# Mutating a nanobody against a short-chain dehydrogenase

The starting design is a nanobody that rests all three CDR loops on a short-chain dehydrogenase from Actinomycetes.

Target sequence: MELEGARVLVAGATGVLGGELAGAFARAGCRVALTGRDEGRLRELAESLGGVPAGAVGAVDAEALRRAVDAAAEGLGGLDVVVVAWGVVAFGPAAEADDAVTEELFAVNTLAPMSLVRAALPHLADGGAVVLLSAIVADAPTLQMAEYSASKAALSAWAGVLRRELRPRSITVLDVKPPHMDTGLVDRALAGDPPRLPRGHDRSEVVEAVLEGIREGGREIVLDAGTKRLVRR

Starting nanobody: DVQLVESGGGVVQPGGSLRLSCVASGYSVSDLAIGWYRQAPGKEREKVAHIFTTGGTDYADSAKGRFTISRDESKNTVYLQMNSLRPEDTAAYYCRAIDALSDRQYWGQGTLVTVSS

This is the structural model for those sequences.
């Protein structure tokens, strides 16, 4: 789809990747609306983008997300793109996982994105796009990250079915599966300690791949093991 | 921004009890994953307990059965009730909040707990 003039909601906009996506959409000529938790940072980002609409959301419950989405869509006069750019991680052996940690991972990484997208769909124009941030571990579940891998795999599985359901509306559902990025995610782990990690992947490549995936269509953005570059498929 | 202020530390005899408080500002305590960490002299900071946005709780093995984390939304406060205190519980105790939606974590200034015979 054409990005110039597109109405874009970025959820998780006060996060590292979400903020960079919001900036890239604005530079591409999109009409951006922001939502996130930190009202002060949200206001700063909105001002840096020319005073775009922004609405804080304090919780990940379905009703709070629906109200935030409805307000953003009303401010834009509808939606062409919705982006969900948040997440949490936890580490440790699967056999020793705490059920409370597992429940929080799924609430944040799986259920909240589903609820936000469901709230956005009535506002989303045909030919539009849904962008979900899963992770490389959705396809390559990793030792010491069983619960995290499962939460992201669940989101990816759901996204795959949604894509088929939205095909008659010509809506792209783009599942973005980046490798490790330097966003502070591992320093904010709910449990356990991160393994040694390589230098984070270039976030600008992820941002560019997302914009191209919306322009040209596609199902997934993944790391090519051979080239170490992101590819769209 | 989230600000966290701990209180309730002090000096107590072994077997005694203390209740730590963490008062949050900026956001509701029910909207964040909030926990208590501690650091004894010369040691690394370690988890004590968490209360998650779902209301679920987890505890370090050293805290299980003795410590209880809870929250009071009306006072925007998270508590750590510490019972059956031991000398090895002596540490600075810190409140930590995790905000997944903004890629941030927040720490309080800490409150000192001393358990001495």
């Amino acid at each position: 789809m054409e990005l110039e003039g597109a109405r874009v909601l970025v959820a998780g906009a006060t996060g590292v990747l979400g903020g960079e996506l919001a900036g890239a959409f604005a530079r591409a000529g999109c009409r951006v609306a922001l939502t996130g938790r930190d009202e002060g940072r949200l206001r700063e980002l909105a001002e840096s983008l020319g005073g775009v609409p922004a609405g804080a959301v304090g919780a990940v419950d379905a009703e709070a997300l629906r109200r935030a989405v409805d307000a953003a869509a009303e401010g834009l006069g509808g939606l062409d793109v919705v982006v969900v750019a948040w997440g949490v991680v936890a580490f440790g052996p699967a056999a020793e996982a705490d059920d409370a940690v597992t429940e929080e991972l799924f609430a944040v990484n799986t259920l909240a994105p589903m609820s936000l997208v469901r709230a956005a769909l009535p506002h989303l124009a045909d030919g539009g796009a849904v962008v979900l941030l899963s992770a490389i571990v959705a396809d390559a579940p990793t030792l010491q990250m069983a619960e995290y891998s499962a939460s992201k795999a669940a989101l990816s599985a759901w996204a795959g079915v949604l894509r088929r359901e939205l095909r008659p509306r010509s809506i792209t559902v783009l599942d973005v599966k980046p490798p490790h990025m330097d966003t502070g995610l591992v320093d904010r782990a709910l449990a356990g300690d991160p393994p040694r990690l390589p230098r984070g992947h270039d976030r600008s490549e992820v941002v560019e791949a997302v914009l191209e995936g919306i322009r040209e269509g596609g199902r997934e953005i993944v790391l090519d093991a051979g080239t170490k570059r992101l590819v769209r498929r | 921004d989230v600000q966290l202020v701990e209180s309730g530390g002090g000096v107590v005899q072994p077997g005694g009890s203390l209740r730590l408080s963490c008062v949050a500002s900026g956001y509701s305590v029910s909207d964040l994953a909030i926990g208590w960490y501690r650091q004894a002299p010369g040691k690394e900071r370690e988890k004590v307990a968490h209360i998650f946005t779902t209301g679920g709780t987890d505890y370090a093995d050293s805290a299980k059965g003795r410590f209880t984390i809870s929250r009071d939304e009306s006072k925007n406060t998270v508590y750590l009730q510490m019972n059956s205190l031991r000398p090895e519980d002596t540490a600075a105790y810190y409140c930590r909040a995790i905000d997944a939606l903004s890629d941030r974590q927040y720490w309080g200034q800490g409150t000192l707990v001393t358990v001495s015979s």

With each chain numbered sequentially, CDR1 lies against target Arg37 and Asp38, CDR2 meets the helix bearing target Glu104, and CDR3 stretches between target Arg37 and Arg188. All structures and shifts in binding here come from computation, not experiment.

## G56M

Gly56 in CDR2 only grazes target Ala100. What does methionine do here?

Prediction: Binding is expected to stay about the same, so the starting design remains the current lead. Met56 lies against target Asp99, Ala100 and Glu103, while binder Ala100 loses its packing against target Val88. These changes may cancel.

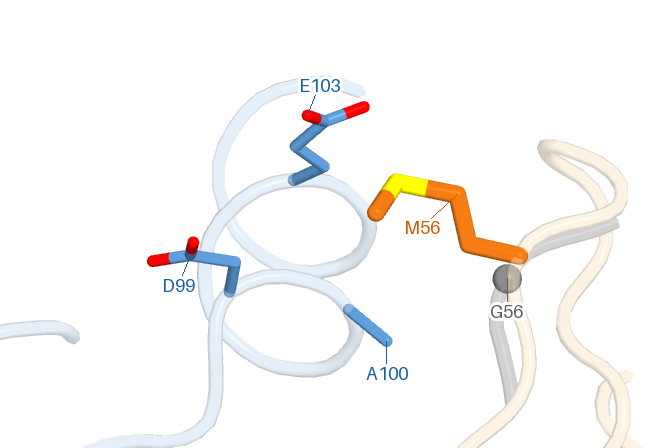
G56M, with the old residue gray, the new orange, and target Asp99, Ala100 and Glu103 blue. Throughout, dashed lines are the polar contacts of just the one model drawn; the text follows the consensus of the predictions, so the two can differ.

## T53S

Thr53 in CDR2 rests against target Glu104 and hydrogen-bonds to it through backbone and side chain. How does serine compare?

Prediction: The mutant is predicted to bind more weakly. Ser53 keeps the hydrogen bonds but loses the packing, suggesting that threonine's methyl group contributes.

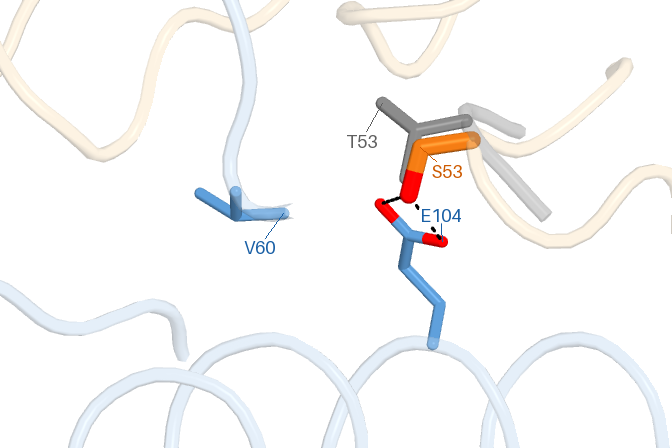
T53S beside target Val60 and Glu104.

## R96Y

Arg96 in CDR3 hydrogen-bonds to the backbone of target Asp187. What happens with tyrosine?

Prediction: This mutation is predicted to weaken binding greatly. Tyr96 only brushes target Asp187 and Arg188, and binder Leu32 loses its packing against target Arg37. The rigid ring probably cannot place a donor where arginine does.

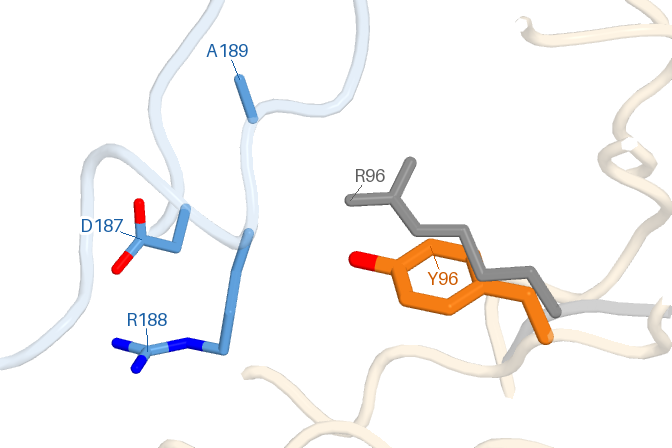
R96Y beside target Asp187, Arg188 and Ala189.

## S102D

Ser102 in CDR3 skims target Thr14, Gly15 and Asp38. How does aspartate fare?

Prediction: S102D is predicted to boost binding, and the mutant becomes the current lead. Asp102 nestles against target Thr14, Arg37 and Asp38, hydrogen-bonding to the threonine and the backbone of the others. Carboxylates accept such bonds well, which likely outweighs the nearby negative charge of target Asp38 and the lost packing between binder Ala100 and target Val88.

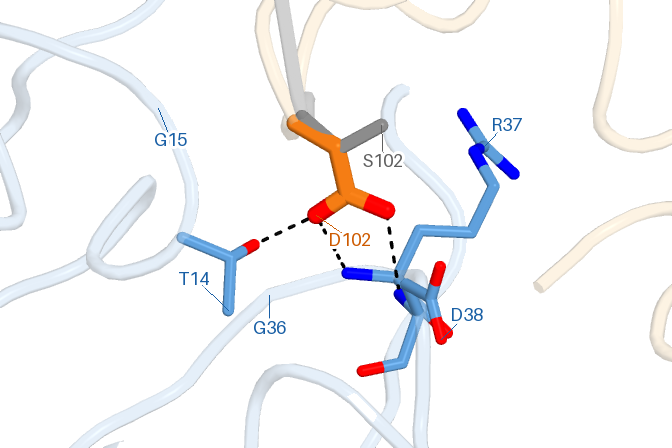
S102D among target Thr14, Gly15, Gly36, Arg37 and Asp38.

## Y27E+T57I

Tyr27 in CDR1 covers target Arg37 and Asp38 and hydrogen-bonds to their backbone. Thr57 in CDR2 hardly reaches target Asp98 and Ala100. What if they become glutamate and isoleucine?

Prediction: Together they are predicted to diminish binding. Glu27 still meets target Arg37 but loses the backbone bonds and brings negative charge near target Asp38. Ile57 stays peripheral. Repulsion is plausible, but neither mutation is tested alone.

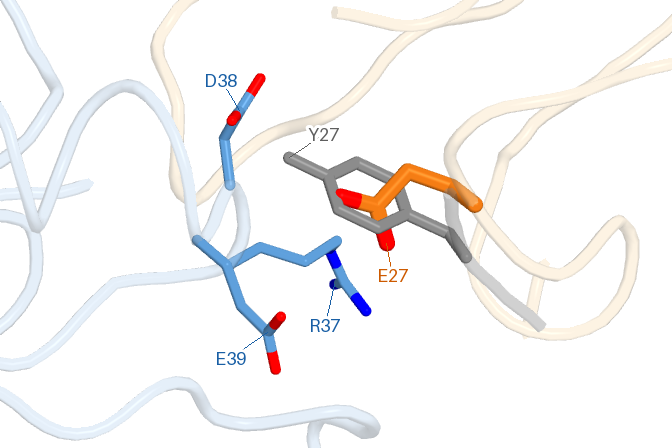
Y27E beside target Arg37, Asp38 and Glu39.

## R104I

Arg104 in CDR3 leans on target Arg41, although both are positive. What does uncharged isoleucine change?

Prediction: The mutant is predicted to bind more weakly than the current lead. Ile104 scarcely reaches target Arg41 and Arg188. Arginines can stack despite their charge, and that contact may be worth more than relief from repulsion.

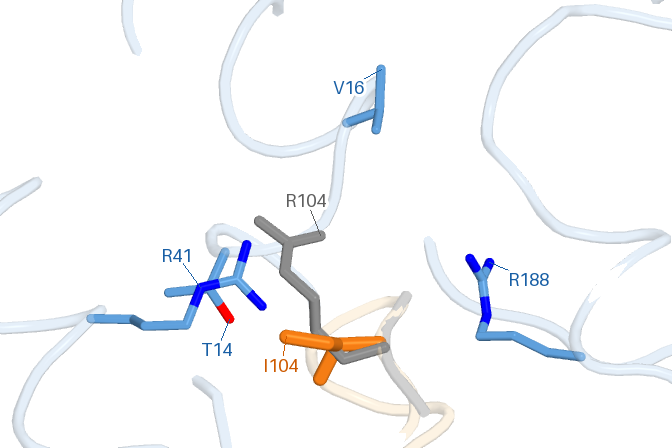
R104I with target Thr14, Val16, Arg41 and Arg188.

## T57W

Binder Thr57 makes only glancing contact with target Asp98 and Ala100. How does a large tryptophan compare?

Prediction: Tryptophan is predicted to weaken binding. Its contacts are equally faint, and binder Tyr27 gains a hydrogen bond to target Asp38, so the contacts do not explain the decline.

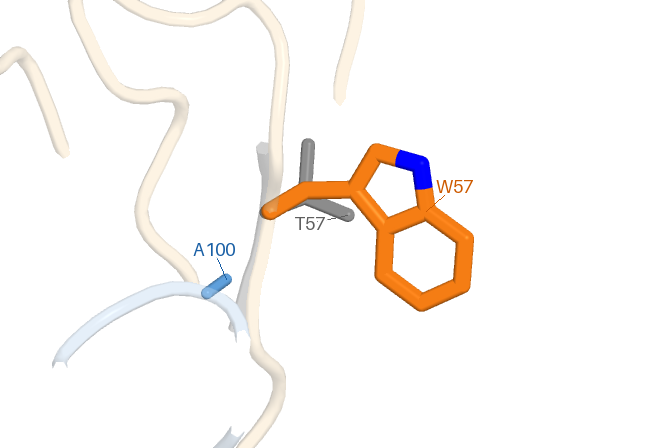
T57W near target Ala100.

## L32D

Leu32 in CDR1 sits against target Arg37. What follows from placing aspartate there?

Prediction: L32D is predicted to diminish binding. Asp32 forms a salt bridge with target Arg37, but the packing disappears, as does a hydrogen bond from binder Arg96 to the backbone of target Ala189. The bridge may not repay the cost of stripping water from a carboxylate.

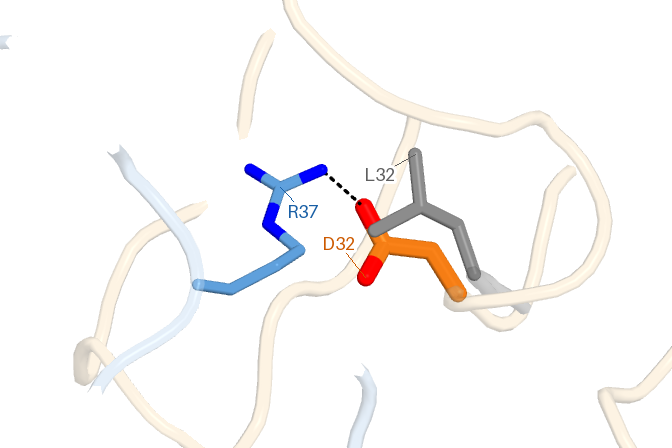
L32D beside target Arg37.

## G56R+D102E

Binder Gly56 grazes target Ala100, while binder Asp102 bonds to target Thr14 and the backbone of Arg37 and Asp38. What do arginine at 56 and glutamate at 102 do together?

Prediction: This mutant is predicted to bind more tightly and becomes the current lead. Arg56 lies along target Ala100 and Glu103, forming a salt bridge with the latter. Glu102 keeps the hydrogen bonds, escapes the close like charge of target Asp38 and pairs with target Arg41. Either new salt bridge could help; their contributions cannot be separated.

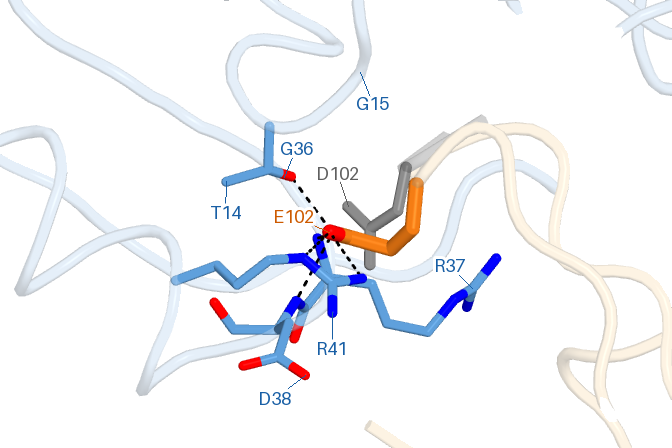
D102E among target Thr14, Gly15, Gly36, Arg37, Asp38 and Arg41.

## R56P

Binder Arg56 now touches target Ala100 and pairs with target Glu103. What is the effect of proline?

Prediction: Proline is predicted to weaken binding sharply. It keeps contact with target Ala100 but loses Glu103, although binder Thr54 gains a hydrogen bond to target Glu104. Glycine and methionine also lack the salt bridge, so proline's constrained backbone may add its own penalty.

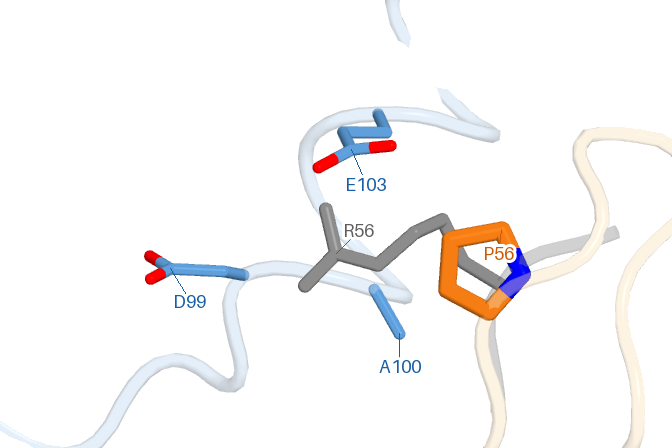
R56P beside target Asp99, Ala100 and Glu103.

## A100W

The binder's Ala100, in CDR3, lightly contacts target Trp86, Gly87, Val88 and Val108. What happens when it grows into tryptophan?

Prediction: A100W is predicted to strengthen binding and joins the current lead. Trp100 presses against target Val60, Trp86, Val88 and Val108, probably filling a hydrophobic hollow. Binder Leu101 also gains contact with target Gly36, while binder Arg96 loses its bond to the backbone of target Ala189.

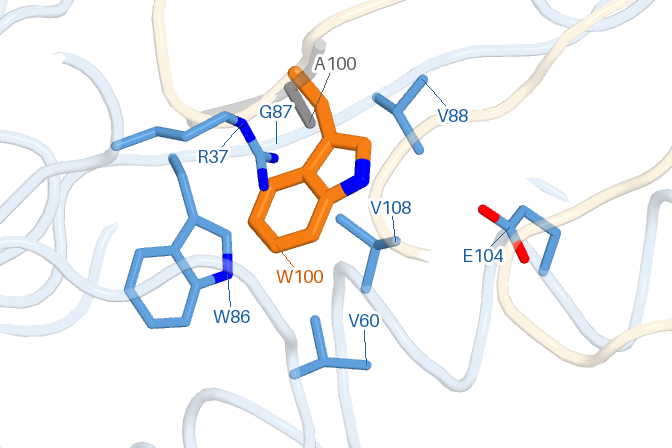
A100W among target Arg37, Val60, Trp86, Gly87, Val88, Glu104 and Val108.

## R104P

Binder Arg104 still rests on target Arg41. How does proline behave in this part of CDR3?

Prediction: The mutant is predicted to bind far more weakly. Pro104 makes no lasting target contact. Binder Asp1 loses its salt bridge to target Arg41, Tyr27 its hydrogen bond to target Asp38, and Asp58 its packing against target Asp98. Such scattered losses suggest that the nanobody shifts.

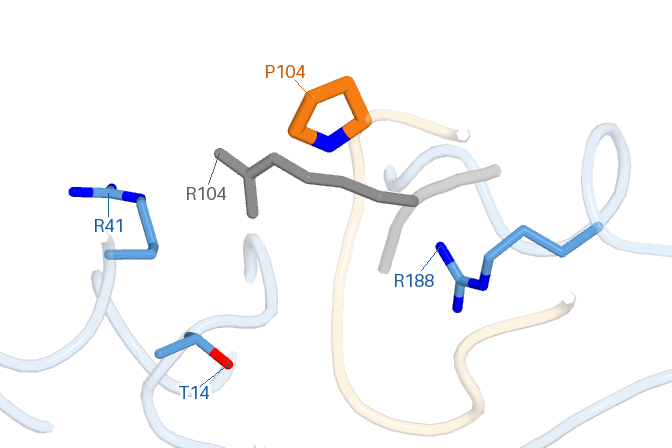
R104P with target Thr14, Arg41 and Arg188.

## R104Y

And if tyrosine takes the place of binder Arg104 against target Arg41?

Prediction: R104Y is predicted to diminish binding greatly. Tyr104 still lies against target Arg41, but binder Tyr27 loses its hydrogen bond to that residue, and binder Asp103 its packing against target Val16. Contact alone seems insufficient; arginine may also help position its neighbours.

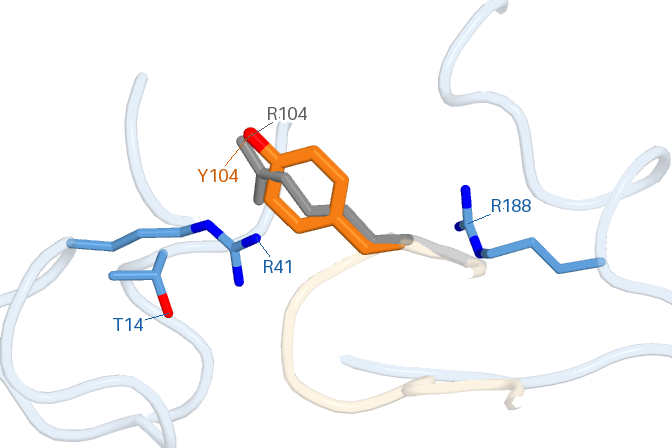
R104Y with target Thr14, Arg41 and Arg188.

## L101K

Leu101 in CDR3 tucks against target Gly36, Arg37 and Trp86. What does lysine bring?

Prediction: Lysine is predicted to weaken binding severely. It still meets target Arg37 and Trp86 and adds hydrogen bonds with the backbone of target Gly15 and Val57. However, binder Tyr27 and Tyr106 lose their bonds to target Arg41, and binder Glu102 approaches the like charge of target Asp38. Burying a positive charge beside target Arg37 is probably costly.

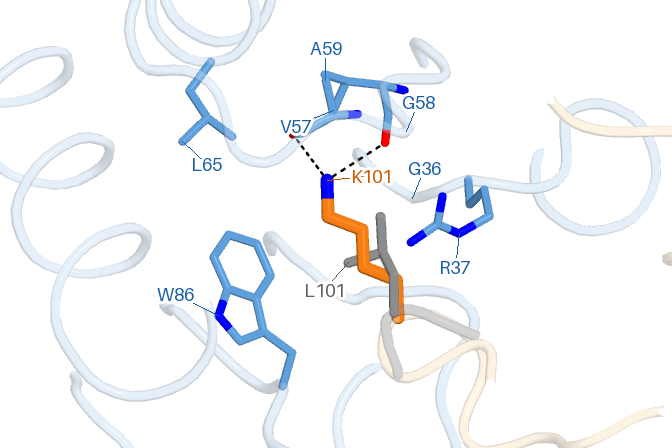
L101K among target Gly36, Arg37, Val57, Gly58, Ala59, Leu65 and Trp86.

## What does this target want?

The best design carries G56R+A100W+S102E. It is predicted to bind far more tightly than the start, with a confidently modelled interface.

Final nanobody: DVQLVESGGGVVQPGGSLRLSCVASGYSVSDLAIGWYRQAPGKEREKVAHIFTTGRTDYADSAKGRFTISRDESKNTVYLQMNSLRPEDTAAYYCRAIDWLEDRQYWGQGTLVTVSS

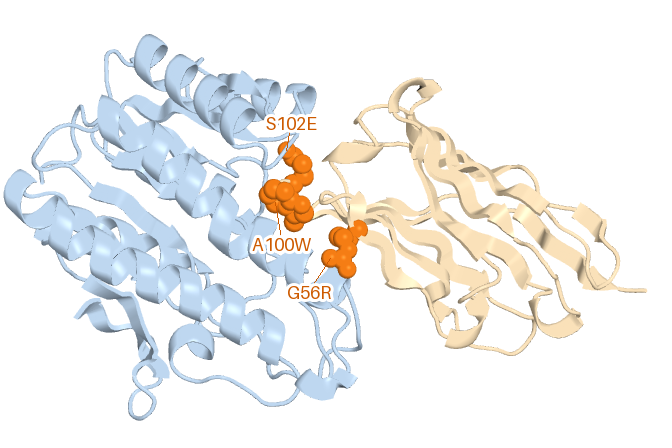
The final complex, with the target pale blue, the binder pale orange and the mutated side chains as orange spheres.

In CDR3, the predictions favor a large aromatic at 100 for the hydrophobic patch around target Trp86, leucine at 101, and a carboxylate at 102 facing target Thr14 and the backbone of Arg37 and Asp38. They also favor keeping arginine at 96, which reaches the backbone of target Asp187, and at 104, beside target Arg41. Binder Asp99 and Asp103 pair with target Arg37 and Arg188 respectively, though neither is varied.

In the other loops, the preferred design keeps Tyr27 and Leu32 against target Arg37 and Thr53 against target Glu104. Its Arg56 pairs with target Glu103, although the benefit over glycine is never isolated.

The predictions disfavor proline at binder positions 56 and 104, tryptophan at 57, and the charged replacements tried for Leu32 and Leu101. On this surface, a new polar bond looks most useful when the existing contacts around it survive.